The starting design is an antibody Fv modelled against a YkgJ family cysteine cluster protein from Planktothrix.

Target sequence: MTTWLCIKQCGACCHLDPSERPELDQYLAPKDLQLYLSLVGEDGWCINFDSETKECKIYDQRPRFCRVESDIFQELYGIEASELNDFAIDCCQQQIEGVYGDSSPEIERFNQAVGYES

Starting design: VH: EVQLVESGGGLVQPGGSLRLSCAASGLTLSSYPMSWVRQAPGKGLEWVSVFYITGSTDNADSVKGRFTISRDNSKNTLYLQMNSLRAEDTAVYYCARVGHLNMLDVWGQGTTVTVSS VL: DIQMTQSPSSLSASVGDRVTITCRASQSISHRLNWYQQKPGKAPKLLIYAASRLQSGVPSRFSGSGSGTDFTLTISSLQPEDFAIYYCQEYKVLSPPLTFGPGTKVDIK

Computed backbone of the complex, before any changes:
């Protein structure tokens, strides 16, 4: 049984580089897209990413597209409440693999933490 | 309860046009990405086009510039406008809902398009 | 782009046989593979998602396994209603449906 959670010292979701997310305008309305792009730092990481802790500096005040919440995911992606757990895990796995690699310590830590057996 | 019903298929000459419809009941089309998938006689499944929740669209390279996917929310109906039809477009065309892990979890029964002289 | 292959292209088996179908991706897709069943004259039906997860309402004789590039669909005891073509499909979330395998036809002797 898997349960999504945000692991510490990961930060994959803060790697915002738009060149690696060509589908942004397919899922983010213009206002959210404008905010997203304003958060992209010169190196492709979010301006609120703390590279020392590998965590978001504004975690409790994150924009809606950074929050794993049932109502937000239903609005943005059409995800039912019963589907949220599977979708969030898959999104995180895909992002962690893209940022750190398929065999990275980060993906192994995430899979162990959520109970995913690969 | 959840149902997708395609219509509008038929026989058309090369270079012709056809518009397919997919009427939905038991689900609200604007809440999900929706896709067209086709299957040529005796062949496998080929993704054709997708309509995202935001209104953005994407087409397979084989149909880009010739096919246009659209949606009418007031009629809860998805469309595929097919122009400049070719013999290789002959297929059964399915409308499908795109689920949370990009699985196609609801399918219509399909409508047949035959492109022949 | 990722290319998918399936083997065998067709097989014949008796009711009660264990049937194994394979799907191979040209590069690693982790667990991101779905399986579909298509009976003659019918639309495809989702069987397995995320390599190994059984869709609601699908009989427990169906199972999926694999990760990386090699994936297997298994029917533990073939039934007459399992005469169909089976397709795999690779996916990525927040992306269009990508690539279907060419299919494996299962005939009942």

Every complex described here is a computer model, and every binding outcome is a prediction drawn from such models. Numbering runs sequentially along each chain, without an antibody numbering scheme. Binder residues are marked VH or VL, and unmarked residues belong to the target.

The Fv sits on a largely helical surface with many acidic side chains. VH Tyr52 and VH Thr54 lie against Gln26 and Tyr27, while VL Val93 and VL Leu94 cover a nonpolar patch formed by Tyr27, Tyr77, Phe87 and Cys91. Around this patch, VL His31 and VL Tyr91 hydrogen-bond to Asp90, VL Ser30 to Glu97, and VH Tyr32 to Glu80. Salt bridges join VL Arg32 to Glu97 and VL Arg53 to Asp86. This is the first working design, the best so far, against which each new design is judged.

## Design 1: VH Tyr52Asp

VH Tyr52Asp, in CDR-H2, is predicted to be strongly deleterious. The tyrosine hydrogen-bonds to Gln26 and rests against both Gln26 and Tyr27. With aspartate, the model cannot place the Fv reliably, so there are no new contacts to interpret. One plausible cause is the negative charge brought toward a stretch that already holds Glu23 and Asp25. The tyrosine stays.

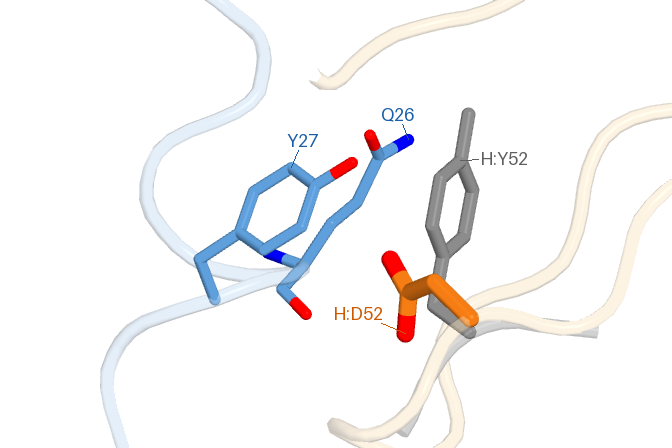
VH Tyr52Asp is overlaid on the earlier pose near Gln26 and Tyr27, with the old side chain gray, the new one orange and target residues blue. Each close-up shows one of several predicted models, with close polar atoms joined by dashes; some don't hold up in repeat predictions, and the text doesn't count them.

## Design 2: VL Val93Thr

VL Val93Thr, in CDR-L3, is expected to reduce affinity sharply. Valine nestles among Phe87, Asp90, Cys91 and Gln94, and its backbone hydrogen-bonds to Gln94. The threonine design yields no trustworthy pose. Threonine has nearly the shape of valine but trades a methyl for a hydroxyl, which suggests that this site tolerates a polar group poorly. The working design is unchanged.

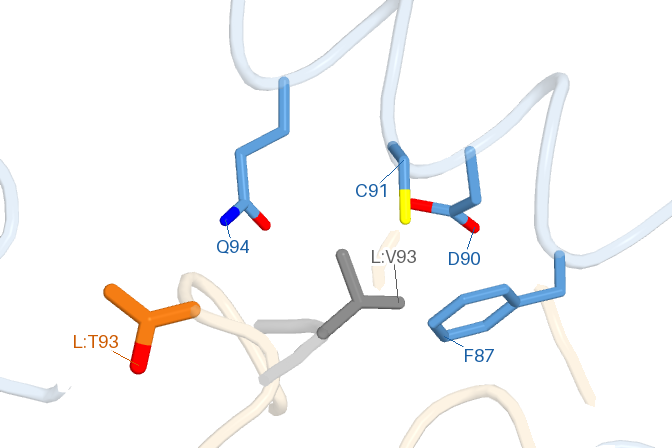
VL Val93Thr is superimposed on the earlier pose, with Phe87, Asp90, Cys91 and Gln94.

## Design 3: VL Arg53Lys, Val93Ile and Leu94Phe

Together, VL Arg53Lys, VL Val93Ile and VL Leu94Phe are predicted to be beneficial. In CDR-L2, lysine preserves the salt bridge to Asp86. Isoleucine keeps the contacts with Phe87, Asp90 and Cys91 and the backbone bond to Gln94, although its packing against Gln94 drops away. Phenylalanine meets Tyr27, Tyr77 and Phe87 as leucine did, and also reaches Cys91. Nearby, VH His100 loses touch with Phe87.

Larger hydrophobic side chains may fill the patch better, but no single substitution can be given the credit. All three enter the working design.

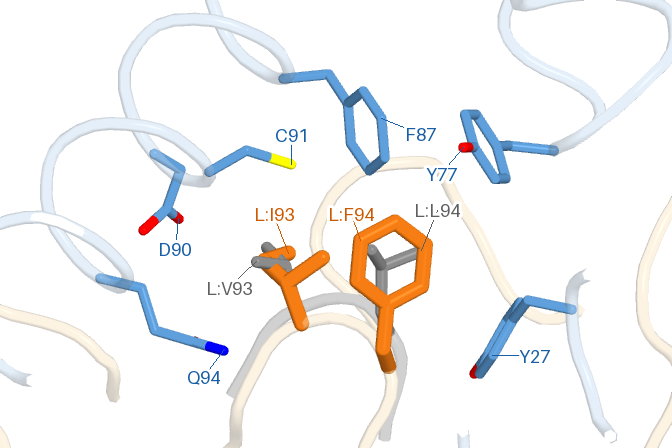
VL Leu94Phe and VL Val93Ile are shown with Tyr27, Tyr77, Phe87, Asp90, Cys91 and Gln94.

## Design 4: VH Tyr52Pro, VL Ser28Ala and VL Lys53Leu

The combination of VH Tyr52Pro, VL Ser28Ala and VL Lys53Leu is predicted to be neutral. Proline retains the tyrosine's contact with Gln26 but not with Tyr27. Alanine, like serine, only grazes Asp102, and leucine gives up the Asp86 salt bridge without finding a lasting partner.

The CDR-H2 contacts also rearrange. VH Thr54 moves its hydrogen bond from the backbone of Gln26 to that of Leu76 and meets Ala29, VH Ile53 gains Gly78, and VH Ser56 lets go of Asp25 and Gln26. Gains may offset losses. In this combination, at least, neither the ring at VH 52 nor the salt bridge appears essential. None of the substitutions is kept.

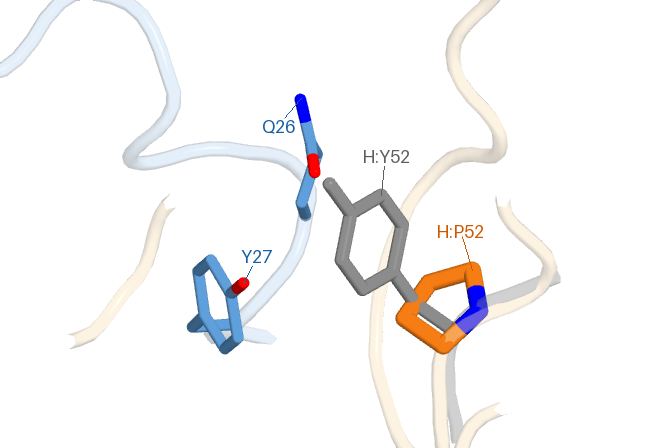
VH Tyr52Pro is shown beside Gln26 and Tyr27.

## Design 5: VL Pro96Met

The predicted effect of VL Pro96Met, in CDR-L3, is positive. Proline simply leans on Glu23, whereas methionine forms a hydrogen bond to it through its own backbone. Proline lacks a backbone NH, so the benefit may come from freeing that donor as much as from the new side chain. Elsewhere, VH His100 regains Phe87, while VH Ser56 loses its bond to the Asp25 backbone and VH Asp105 comes close to the like-charged Glu83. The methionine is carried forward.

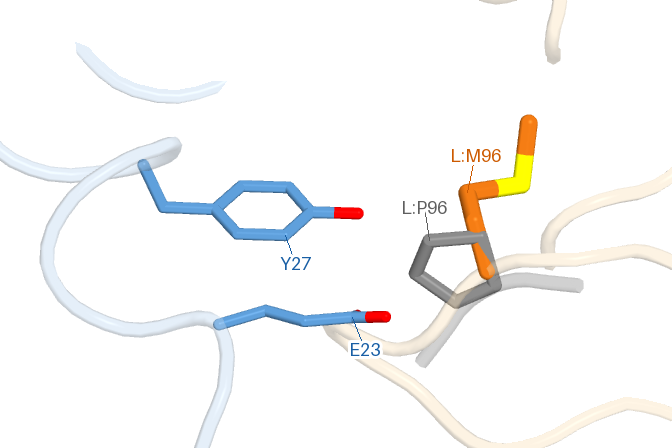
VL Pro96Met is shown with Glu23 and Tyr27.

## Design 6: VL Tyr91Arg

With VL Tyr91Arg, in CDR-L3, the design is far inferior by the score. Tyrosine both hydrogen-bonds to Asp90 and lies against it. Arginine replaces these contacts with a salt bridge, but VL Arg32 loses its own bridge to Asp90, and VL Ile93 loses packing with Gln94. The two arginines may compete for one carboxylate, and a flexible chain may not support its neighbours as the ring does. A new salt bridge is not necessarily a net gain, and tyrosine remains.

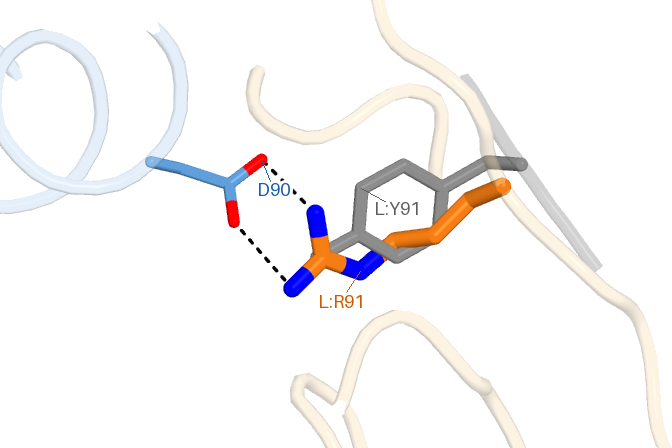
VL Tyr91Arg is shown next to Asp90.

## Design 7: VL Phe94Tyr

VL Phe94Tyr is predicted to be very harmful. The ring still meets Tyr27, Tyr77 and Phe87, but its contact with Cys91 disappears, as does the backbone bond from VL Met96 to Glu23. The added hydroxyl probably fits poorly in this nonpolar patch and may disturb the loop. The working design keeps phenylalanine.

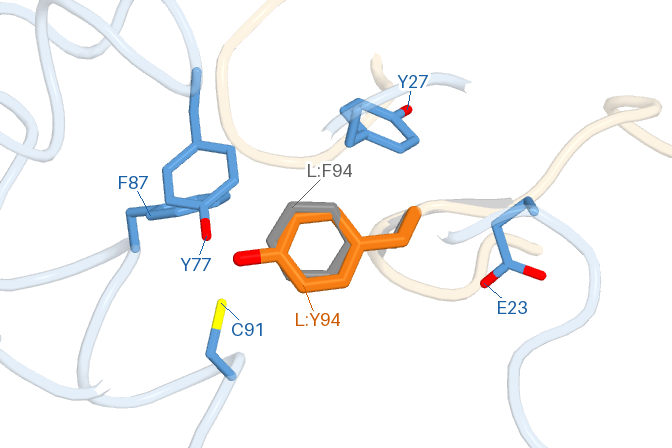
VL Phe94Tyr is shown with Glu23, Tyr27, Tyr77, Phe87 and Cys91.

## Design 8: VL Phe94Asp

A large loss of affinity is expected from VL Phe94Asp. Aspartate touches only Tyr27, abandoning Tyr77, Phe87 and Cys91, and the bond between VL Met96 and Glu23 again breaks. A short, charged side chain presumably leaves the patch unfilled and is costly to shield from water. Both replacements point to a preference for nonpolar bulk, and phenylalanine stays.

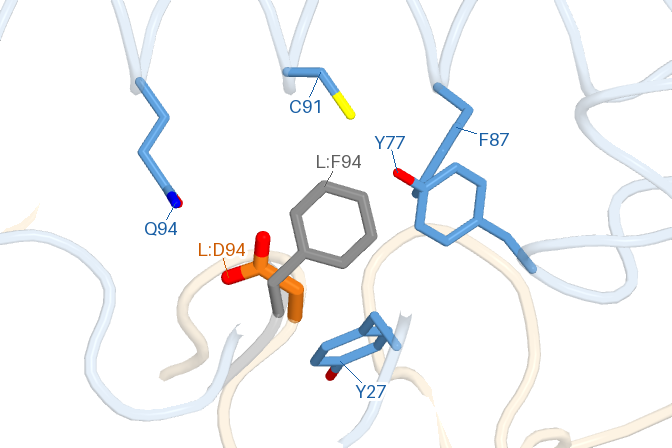
VL Phe94Asp is shown among Tyr27, Tyr77, Phe87, Cys91 and Gln94.

## Design 9: VL Ser30Gly

VL Ser30Gly, in CDR-L1, is predicted to be deleterious. Serine hydrogen-bonds to Glu97, which glycine hardly reaches. The salt bridge from VL Arg32 to Asp90 also goes, and relief of the like-charge approach between VH Asp105 and Glu83 does not appear to compensate. The hydroxyl likely helps anchor this loop, and serine is retained.

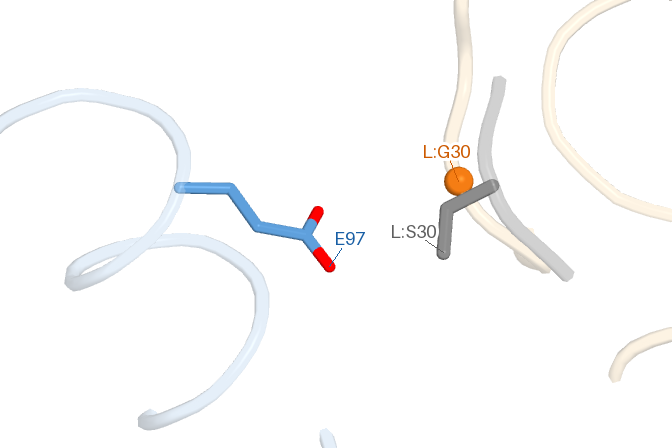
VL Ser30Gly is shown near Glu97.

## Design 10: VH Thr54Leu

VH Thr54Leu, in CDR-H2, has a negative predicted effect. Threonine hydrogen-bonds to the Gln26 backbone while touching Tyr27 and Leu28. Leucine lies against all three residues but cannot make that bond. VH Ser56 also loses contact with Gln26, and VL Ile93 with Cys91. Extra hydrophobic surface seems a poor exchange for a well-placed hydroxyl, and the substitution is dropped.

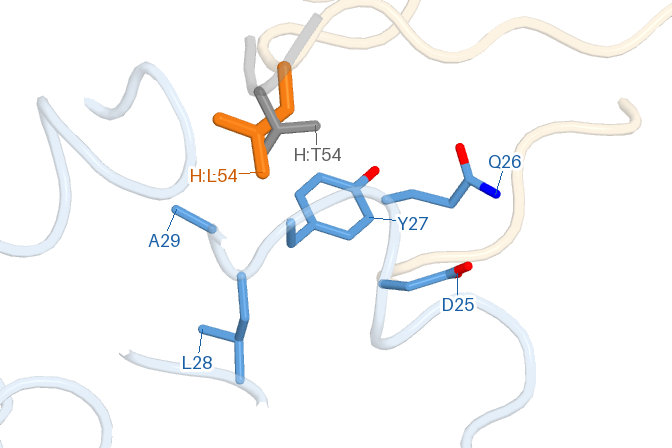
VH Thr54Leu is shown along Asp25, Gln26, Tyr27, Leu28 and Ala29.

## Design 11: VL Tyr91Asn

VL Tyr91Asn is expected to reduce affinity greatly. The tyrosine's hydrogen bond and packing with Asp90 give way to a model with no dependable binding position. Asparagine can donate hydrogen bonds but is much shorter. Taken with the arginine result, this suggests that the position needs the reach and shape of the ring as well as a polar tip. Tyrosine stays.

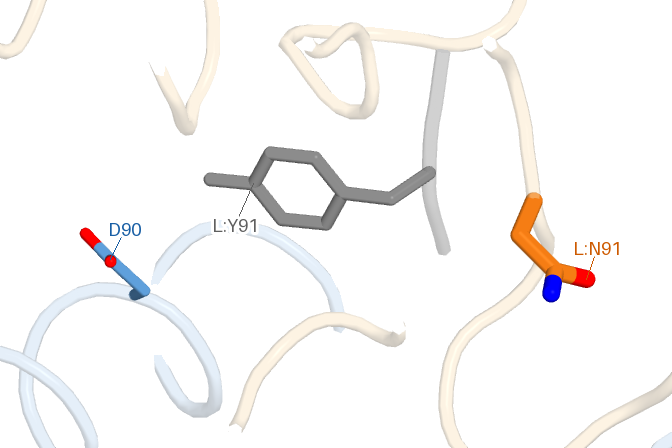
VL Tyr91Asn is shown with Asp90.

## Design 12: VL Ser30Asp

The design carrying VL Ser30Asp is inferior by the score. In place of the serine's hydrogen bond to Glu97, a carboxylate now sits close to both Glu97 and Asp102. Like glycine, aspartate removes the donor, and it probably adds repulsion too. The working design keeps serine.

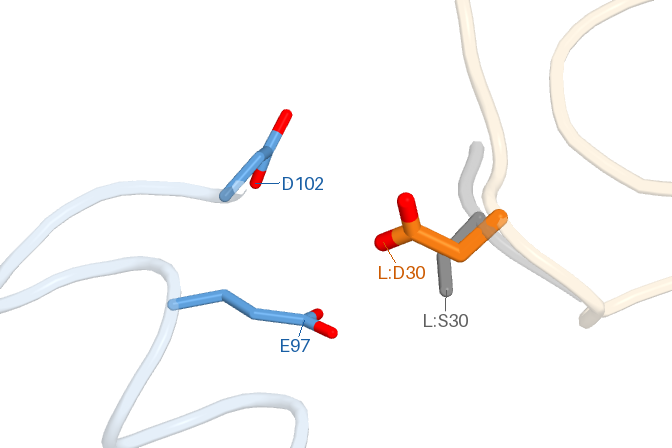
VL Ser30Asp is shown with Glu97 and Asp102.

## Design 13: VH Pro33Phe

VH Pro33Phe, in CDR-H1, is expected to enhance affinity. Proline makes only a glancing contact with Tyr77, whereas phenylalanine settles against both Tyr27 and Tyr77. VL Ser95 gains a backbone hydrogen bond to Tyr27, and VH Asp58 no longer sits close to the like-charged Glu23. The ring appears to fill unused space beside the aromatic patch, and it joins the working design.

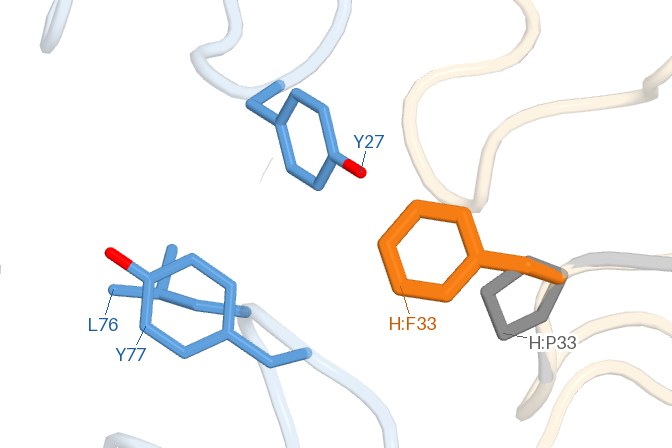
VH Pro33Phe is shown with Tyr27, Leu76 and Tyr77.

## Design 14: VH Thr54Tyr

VH Thr54Tyr is predicted to be harmful. The threonine's contacts with the Gln26 backbone, Tyr27 and Leu28 are replaced by packing against Ala29 and Leu76 and a hydrogen bond to the Glu75 backbone. The long side chain finds new partners, but they seem not to repay the loss. As with leucine, a larger residue fares worse here, and threonine remains.

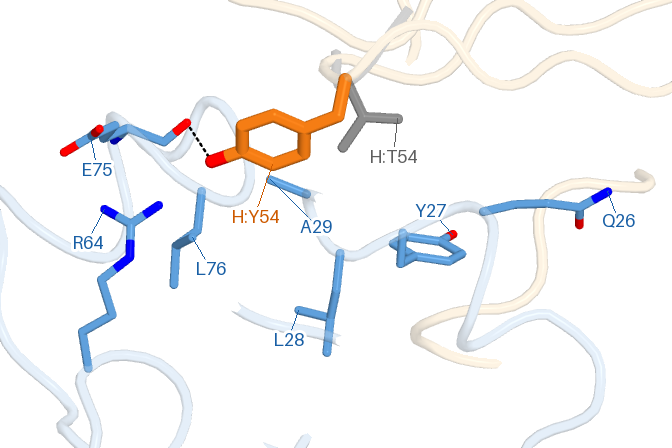
VH Thr54Tyr is shown with Gln26, Tyr27, Leu28, Ala29, Arg64, Glu75 and Leu76.

## The best design and what the predictions favor

Design 13 is the best overall. It carries VH Pro33Phe together with VL Arg53Lys, Val93Ile, Leu94Phe and Pro96Met. It is far superior to the start by the score, and its interface is modelled with confidence.

Final design: VH: EVQLVESGGGLVQPGGSLRLSCAASGLTLSSYFMSWVRQAPGKGLEWVSVFYITGSTDNADSVKGRFTISRDNSKNTLYLQMNSLRAEDTAVYYCARVGHLNMLDVWGQGTTVTVSS VL: DIQMTQSPSSLSASVGDRVTITCRASQSISHRLNWYQQKPGKAPKLLIYAASKLQSGVPSRFSGSGSGTDFTLTISSLQPEDFAIYYCQEYKIFSMPLTFGPGTKVDIK

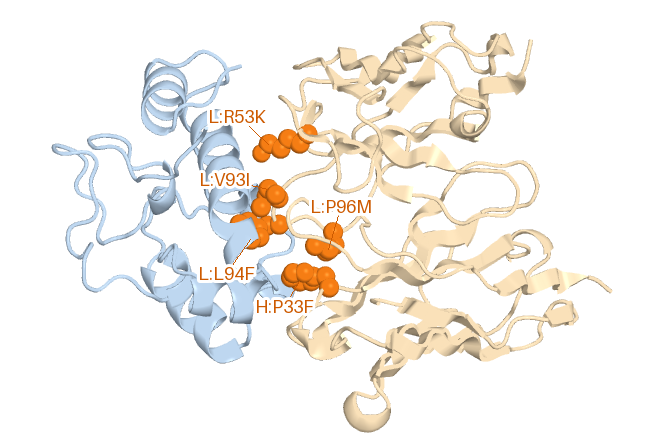
The whole final complex is shown with the target pale blue, the binder pale orange and the side chains that differ from the start as orange spheres.

The predictions favor hydrophobic coverage of Tyr27, Tyr77, Phe87 and Cys91, supplied by phenylalanines at VH 33 and VL 94 and an aliphatic side chain at VL 93. Around that core they favor well-fitted hydrogen-bond donors: tyrosine at VL 91 for Asp90, serine at VL 30 for Glu97, threonine at VH 54 for the Gln26 backbone, and the methionine backbone at VL 96 for Glu23. Basic residues at VL 32 and VL 53 complement the acidic surface, although the latter appears less critical.

They disfavor hydroxyls at VL 93 and VL 94, aspartate at VH 52, VL 30 or VL 94, and bulky side chains at VH 54. They also weigh against removing the hydroxyl at VL 30 or giving up the tyrosine at VL 91, even for a salt bridge.